# Designing a nanobody against a Kribbella DUF2188 protein

How does a binder grip a helix that displays charged and oily side chains next to each other? Covering the oily ones is generally favorable, but polar groups that lose their water need new partners. That is the problem posed by this site on a DUF2188 domain-containing protein from Kribbella. Every structure and outcome described here is computed, and none comes from a binding experiment.

The target sequence, possibly one domain of the protein: MDARDVETFWDGAWMTRRVGCVEPFSRGGPRLKQICIGAEVARWAGVRHVIRNKDGTVEEINVYSPGPYPSRSPSHRLRPGDDRPS

The starting nanobody (VHH): EVQLVESGGGVVQPGGSLRLSCAASGFTFSDYIMHWVRQAPGKGPEWVSSIFYSGLLTLYADSVKGRFTISRDNSKNTLYLQMNSLRPEDTALYYCARTRFFTNAWDFNKIYFDYSSQGTLVTVSS

A model of the two together, with the target as the first chain:
């Protein structure tokens, strides 16, 4: 039952980790890449995906239900073209 | 009907290479995390590698890291495993499997597979 959130954040590069882990499980590339990775892991794990701005504030939280067949997409979706490489 | 059909197994000398394919049909391939699992004679299943929905995230067992490369082509509904620098201990039945949703996500040896192929034999012997 205990879910661990996934977060995508900036620390000199875009990174994605489990919130309870210091080390990211993915790093590098454009923000969109790390957001997609985080969303995929959070969807698979049935946990929240917290997306942070470069300044560390939360921009978006996507909630995923655990189970064999989720009934809905998360309330916030990745938007194609929104995350151009800067 | 869901199908996963693998190919590319065979006999190869140590240090050799093989490329396995797993052709998927009967489901939306891009909605699934895909896995390679192997089972050596007399042993339990061993997770080898996983690739997430888009292919951007790949994960490997320590025993194969640097030698094996997992990939997928969502336009062809096909999963691949490139195996290089093969060793006798890589001898096993290799099968592909799929997962859509969380079960025991952070322990890949305990991942629930909702469908698995029958497997293709890889024999590494001199």
């Amino acid at each position: 039952m205990d879910a661990r959130d996934v977060e995508t954040f900036w620390d000199g590069a875009w990174m994605t980790r489990r919130v309870g882990c210091v080390e990211p499980f993915s790093r590098g590339g454009p923000r969109l890449k790390q957001i997609c990775i985080g969303a995929e892991v959070a969807r698979w794990a049935g946990v929240r995906h917290v997306i942070r701005n470069k300044d560390g504030t939360v921009e978006e939280i996507n909630v995923y239900s655990p189970g064999p067949y989720p009934s809905r997409s998360p309330s916030h979706r990745l938007r194609p073209g929104d995350d151009r490489p800067s | 009907e869901v199908q996963l059909v693998e190919s590319g197994g065979g006999v190869v000398q140590p240090g050799g290479s093989l490329r396995l394919s797993c052709a998927a049909s009967g489901f939306t391939f891009s909605d699934y995390i895909m896995h390679w699992v192997r089972q050596a004679p007399g042993k339990g299943p061993e997770w080898v590698s996983s690739i997430f929905y888009s292919g951007l995230l790949t994960l490997y067992a320590d025993s194969v890291k640097g030698r094996f490369t997992i990939s997928r082509d969502n336009s062809k509904n096909t999963l691949y495993l490139q195996m290089n620098s093969l060793r006798p201990e890589d001898t096993a039945l290799y099968y592909c499997a799929r997962t859509r949703f969380f079960t025991n996500a952070w322990d890949f040896n305990k991942i629930y597979f909702d469908y698995s192929s029958q497997g293709t034999l890889v024999t590494v012997s001199s």

Numbering runs sequentially along each chain and follows no antibody scheme. The target helix presents I37, E40, V41, R43, W44 and A45, flanked by strand residues R18 and F25 and a loop around P68. All swaps are in the binder, in its three binding loops, CDR1 to CDR3.

1. What happens if F101L+F102E removes two neighboring rings from CDR3? Binder F101 rests on target G67 and P68, and binder F102 on target W44. Prediction: binding is weaker, and the starting design stays. The variant finds no reliable placement on the target. Lost ring surface or a charge beside the tryptophan could be responsible.

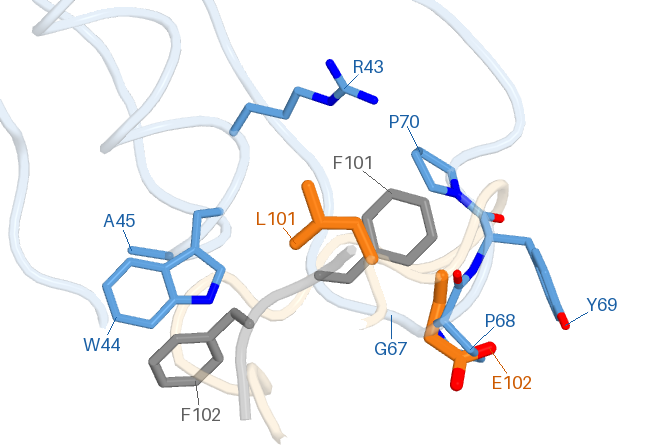
F101L+F102E laid onto the earlier pose near target W44, G67 and P68, with old side chains gray, new ones orange and target residues blue. Dashes in these pictures mark polar contacts in a single prediction; the discussion ignores those that don't recur across predictions.

2. Can one loop gain a ring while another gives one up, as in L57F+F101T? Binder L57, in CDR2, touches target F25 and I37, while binder F101 lies on the target loop. Prediction: the pair weakens binding. With no dependable pose, we can only suppose that phenylalanine crowds its neighbors or that threonine covers too little.

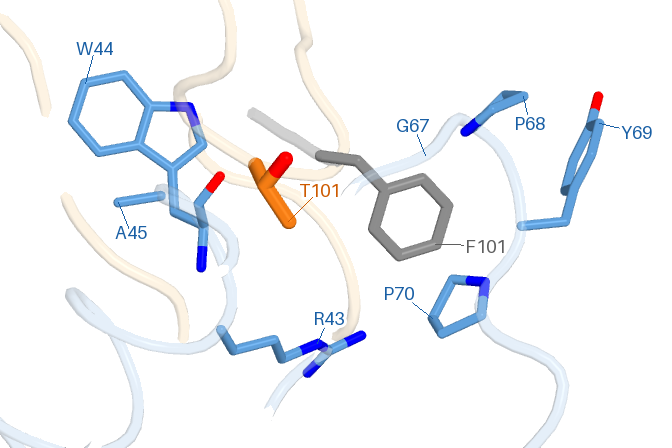
F101T laid onto the earlier pose, beside target G67, P68 and Y69.

3. Binder I33 in CDR1 and F108 in CDR3 both press against target W44, so what does I33M+F108G do? Prediction: weaker binding, with the docking unresolved. Glycine removes a whole ring and methionine is longer and more flexible than isoleucine, so either might loosen the fit around the tryptophan.

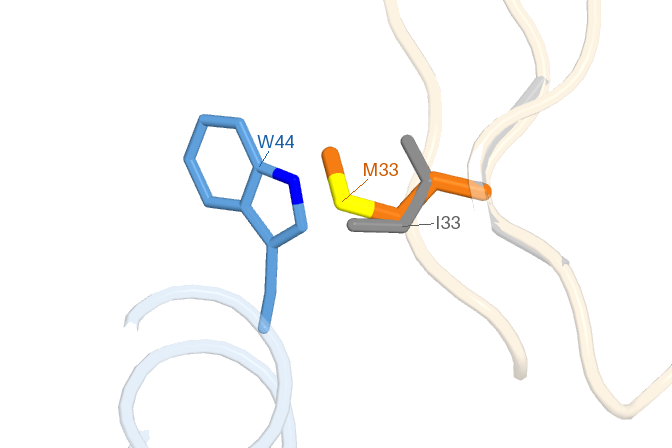
I33M overlaid on the earlier pose, next to target W44.

4. How does the helix respond to the larger aromatics of D31F+F52W? Binder D31 forms a salt bridge with target R43, and binder F52 spans target E40, V41 and W44. Prediction: this variant binds more weakly than the start. Its contacts cannot be assigned, but phenylalanine cannot keep a salt bridge, and tryptophan may be too bulky for the space.

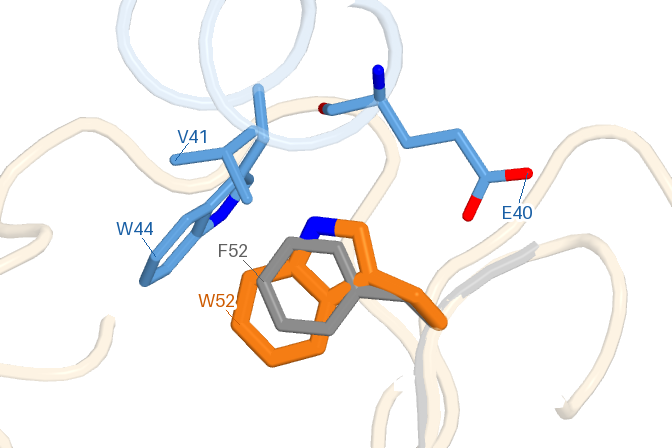
F52W on the earlier pose, with target E40, V41 and W44.

5. What about the conservative CDR2 pair F52L+Y53F? Both original rings lie on target E40 and W44, with binder F52 also meeting target V41 and binder Y53 meeting target R43. Prediction: binding weakens, and no clear pose emerges. The flat face of the first residue or the hydroxyl of the second may matter, though the pair cannot tell us which.

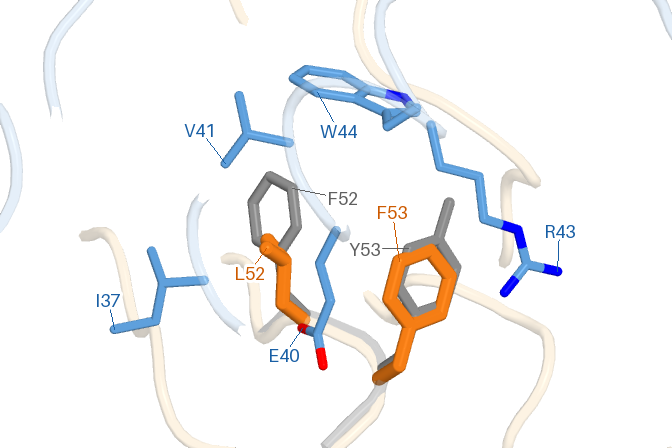
F52L+Y53F superimposed on the earlier pose, facing target E40, V41, R43 and W44.

6. What follows from T99L+R100F, which makes the start of CDR3 oilier? Binder T99 has no steady partner on the target, and binder R100 only grazes target W44 and Y69. Prediction: binding comes out weaker, without a trustworthy pose. The old contacts do not explain this. Perhaps these residues help shape the loop.

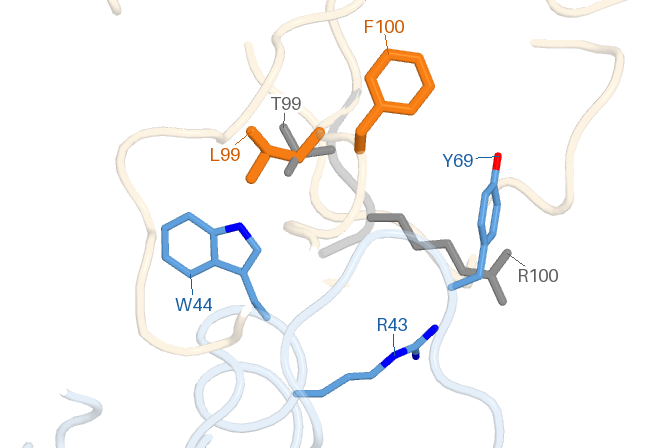
T99L+R100F placed on the earlier pose, near target R43, W44 and Y69.

7. Suppose R100Q+F102L removes the charge that brushes target W44 and Y69, along with a ring that leans on target W44. Which way does binding move? Prediction: it becomes weaker. The new arrangement is uncertain. Leucine may match the flat tryptophan less well than a ring does, or the arginine may matter more than its light contact suggests.

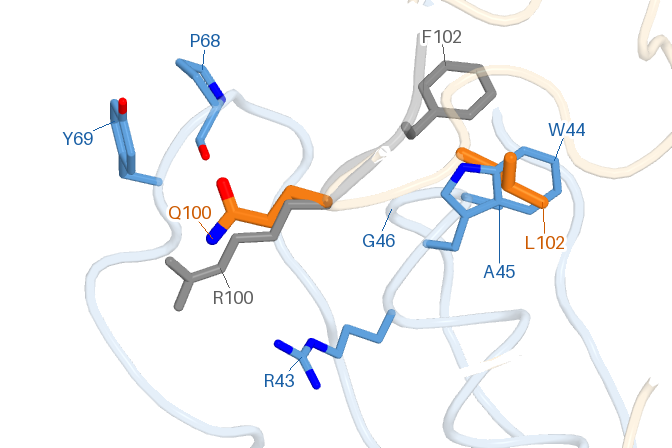
R100Q+F102L on the earlier pose, beside target R43, W44 and Y69.

8. How do an acid and a branched side chain fare in Y53D+A105T? Binder Y53 covers target E40, R43 and W44, while binder A105 sits against target W44 and A45. Prediction: the variant is a weaker binder and has no settled position. Aspartate could be repelled by target E40, and threonine may need more room than alanine.

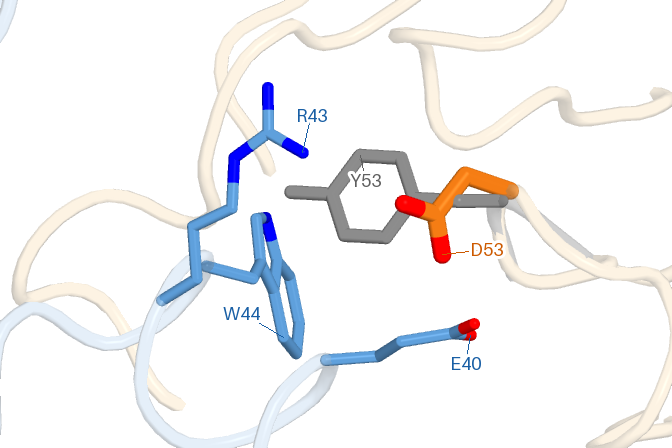
Y53D laid onto the earlier pose, with target E40, R43 and W44.

9. Can polar rings stand in for small polar groups in D31Y+S54H? Binder D31 pairs with target R43, and binder S54 hydrogen-bonds to target E40 through both backbone and side chain. Prediction: weaker binding results. No new contacts can be trusted, but the charge pair is necessarily gone, and histidine probably cannot copy serine's short reach.

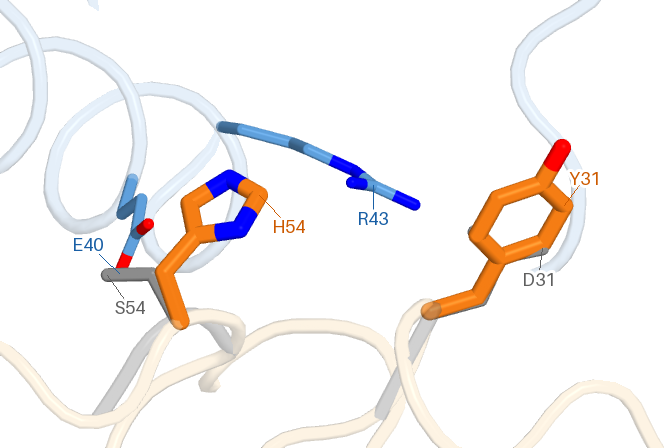
D31Y+S54H overlaid on the earlier pose, by target E40 and R43.

10. What do two glycines, S54G+F102G, do where the binder hydrogen-bonds to target E40 and lays a ring on target W44? Prediction: they weaken binding and leave the placement in doubt. Both side chains disappear, and the freer loops may also cost more to hold in one shape.

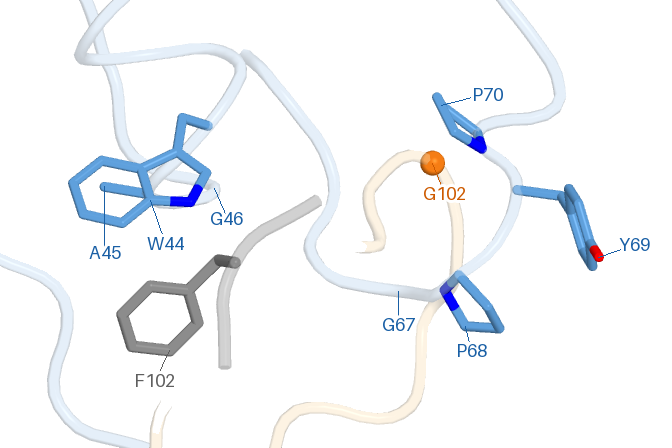
F102G on the earlier pose, near target W44, A45 and P68.

11. What should we expect of A105N+Y112P in CDR3? Binder A105 touches target W44 and A45, whereas binder Y112 makes no lasting target contact. Prediction: binding is weaker, so the start remains the best design so far. No firm pose is available. Asparagine may fit poorly in a small nonpolar space, or proline may distort the base of the loop.

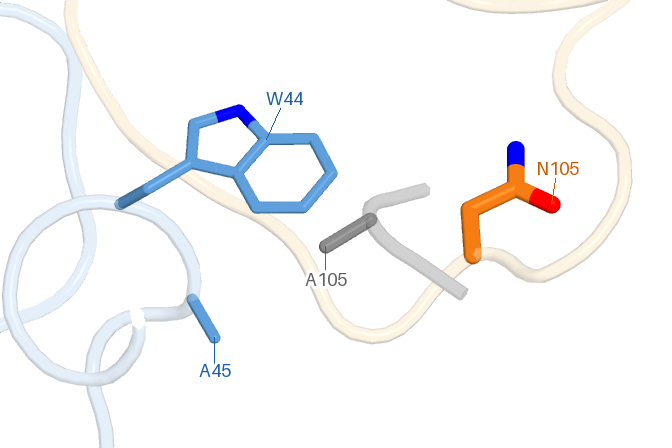
A105N superimposed on the earlier pose, against target W44 and A45.

12. What if two rings stay aromatic but gain polar groups, as in F101H+F102Y? Binder F101 lies on target G67 and P68, and binder F102 on target W44. Prediction: binding is stronger, and this becomes the best design so far. The pose shifts. Binder H101 only skims target W44 and P68, while the backbone of binder Y102 hydrogen-bonds to the backbone of target W44. That bond does not use the new hydroxyl, so the benefit may come from reseating the loop. Neither swap can be credited alone.

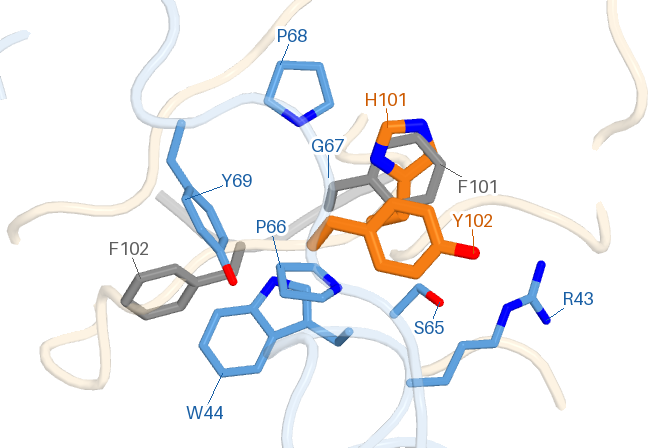
F101H+F102Y with the old binder laid onto the new pose, near target W44, G67 and P68.

13. With binder H101 and Y102 carried forward, what does T103P+W106F bring? Binder T103 touches target Y69, and binder W106 spreads over target V6, R18, F25, V41 and A45. Prediction: binding is about unchanged, and the swaps are not kept. In a shifted pose, binder P103 meets target P66, Y69 and P70, binder F106 makes a backbone hydrogen bond to target R18, and binder H101 settles onto target W44. These gains may roughly offset the tryptophan's lost packing.

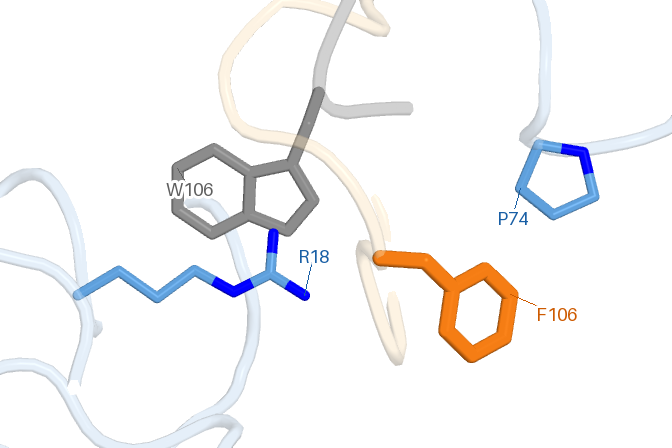
W106F with the old binder laid onto the new pose, beside target R18 and P74.

14. How does I33G+S54R fare, shrinking one side chain and lengthening another? Binder I33 contacts target W44, and binder S54 makes two hydrogen bonds to target E40. Prediction: binding is far weaker than for the best design so far, with no credible pose. Arginine complements glutamate in charge but may be too long here, while glycine may leave a gap beside the tryptophan.

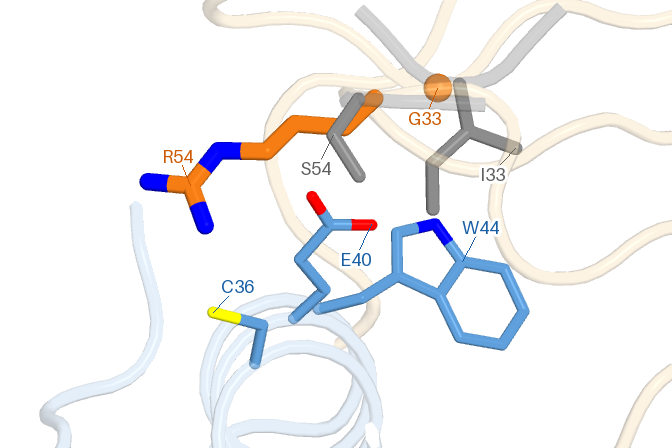
I33G+S54R with target C36, E40 and W44.

15. Where does L57Y+F108V take us? In the best design so far, binder L57 rests against target I37 and binder F108 against target W44. Prediction: much weaker binding, and the docking is unclear. As in variants 2 and 3, a ring at binder position 57 may be too large, or a ring at 108 may be needed, but neither change is tested alone.

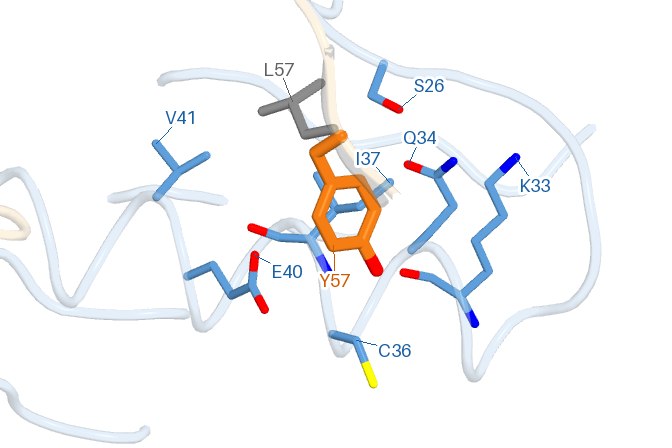
L57Y on the earlier pose, near target S26, I37 and V41.

16. What happens when F52K+Y102F adds a charge and restores a phenylalanine? Binder F52 covers target E40, V41 and W44, and binder Y102 shares a backbone hydrogen bond with target W44. Prediction: binding weakens sharply, and the design from variant 12 stays. No pose is reliable. Lysine probably suits the valine and tryptophan surface poorly, despite the nearby acid, and losing tyrosine might also undo the loop's new seating.

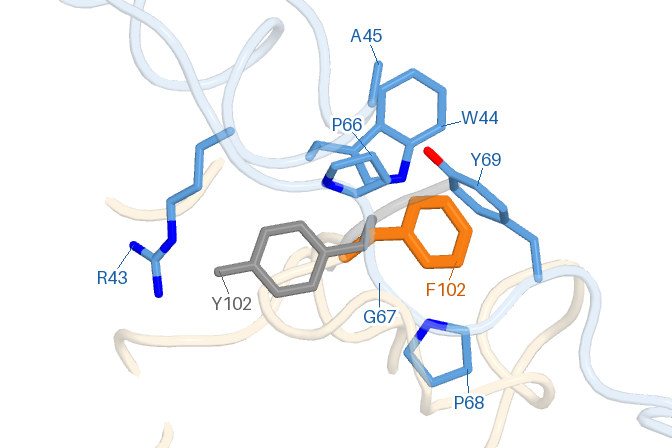
Y102F overlaid on the earlier pose, by target R43, W44 and P68.

17. What comes of trimming two nonpolar side chains with I33V+W106F? Binder I33 touches target W44, and binder W106 reaches target V6, R18, F25, V41 and A45. Prediction: binding is far stronger, and both swaps are kept. The pose shifts, with binder V33 still on target W44 and binder F106 on target R18, F25 and V41. Elsewhere, binder T99 gains a hydrogen bond to target W44, binder I111 closes against that same tryptophan, and binder H101 hydrogen-bonds to the backbone of target R43. The smaller side chains may let CDR3 settle more snugly on the helix. W106F brings no net gain alongside T103P, however, so the credit belongs to this pair.

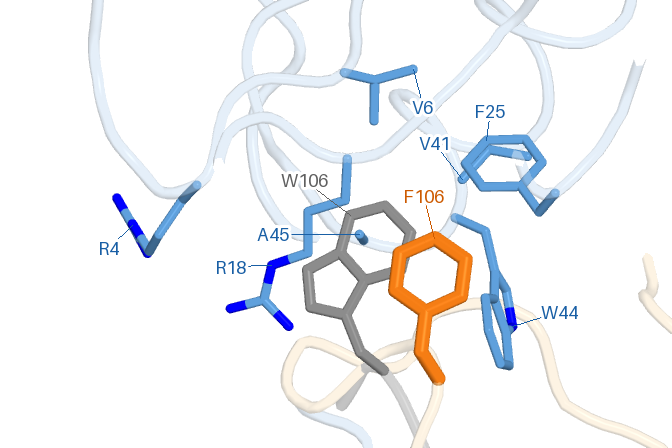
W106F among target V6, R18, F25, V41 and A45.

The best design overall carries I33V+F101H+F102Y+W106F. Its predicted binding is far stronger than that of the start, although confidence in the modelled interface is only moderate.

Its sequence: EVQLVESGGGVVQPGGSLRLSCAASGFTFSDYVMHWVRQAPGKGPEWVSSIFYSGLLTLYADSVKGRFTISRDNSKNTLYLQMNSLRPEDTALYYCARTRHYTNAFDFNKIYFDYSSQGTLVTVSS

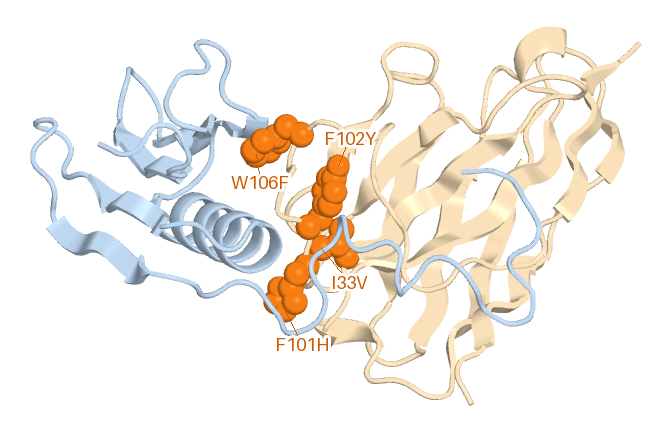
The whole final complex, with the target pale blue, the binder pale orange and side chains that differ from the start as orange spheres.

So what does this target want from a binder? The predictions favor a close, largely nonpolar surround for target W44, supplied by binder V33, F52, Y53, Y102, F108 and I111, with hydrogen bonds from binder T99 and the Y102 backbone. Beside it they favor moderately sized oily side chains: binder L56 and L57 on target I37, and binder L57 and F106 on target F25.

The helix's polar groups are best met by an acid at binder position 31 for target R43 and a small hydrogen-bonding residue at 54 for target E40. Polar aromatics are favored as a pair at binder positions 101 and 102. Binder R100 ends up near the like charge of target R43, yet both variants that replace it have weaker predicted binding.

The predictions argue against cutting contact residues down to glycine, replacing interface rings with charges, and adding bulk at binder positions 31, 54, 57 or 105. Because every swap comes with a partner, these are patterns across pairs, and the share of any single position remains an inference.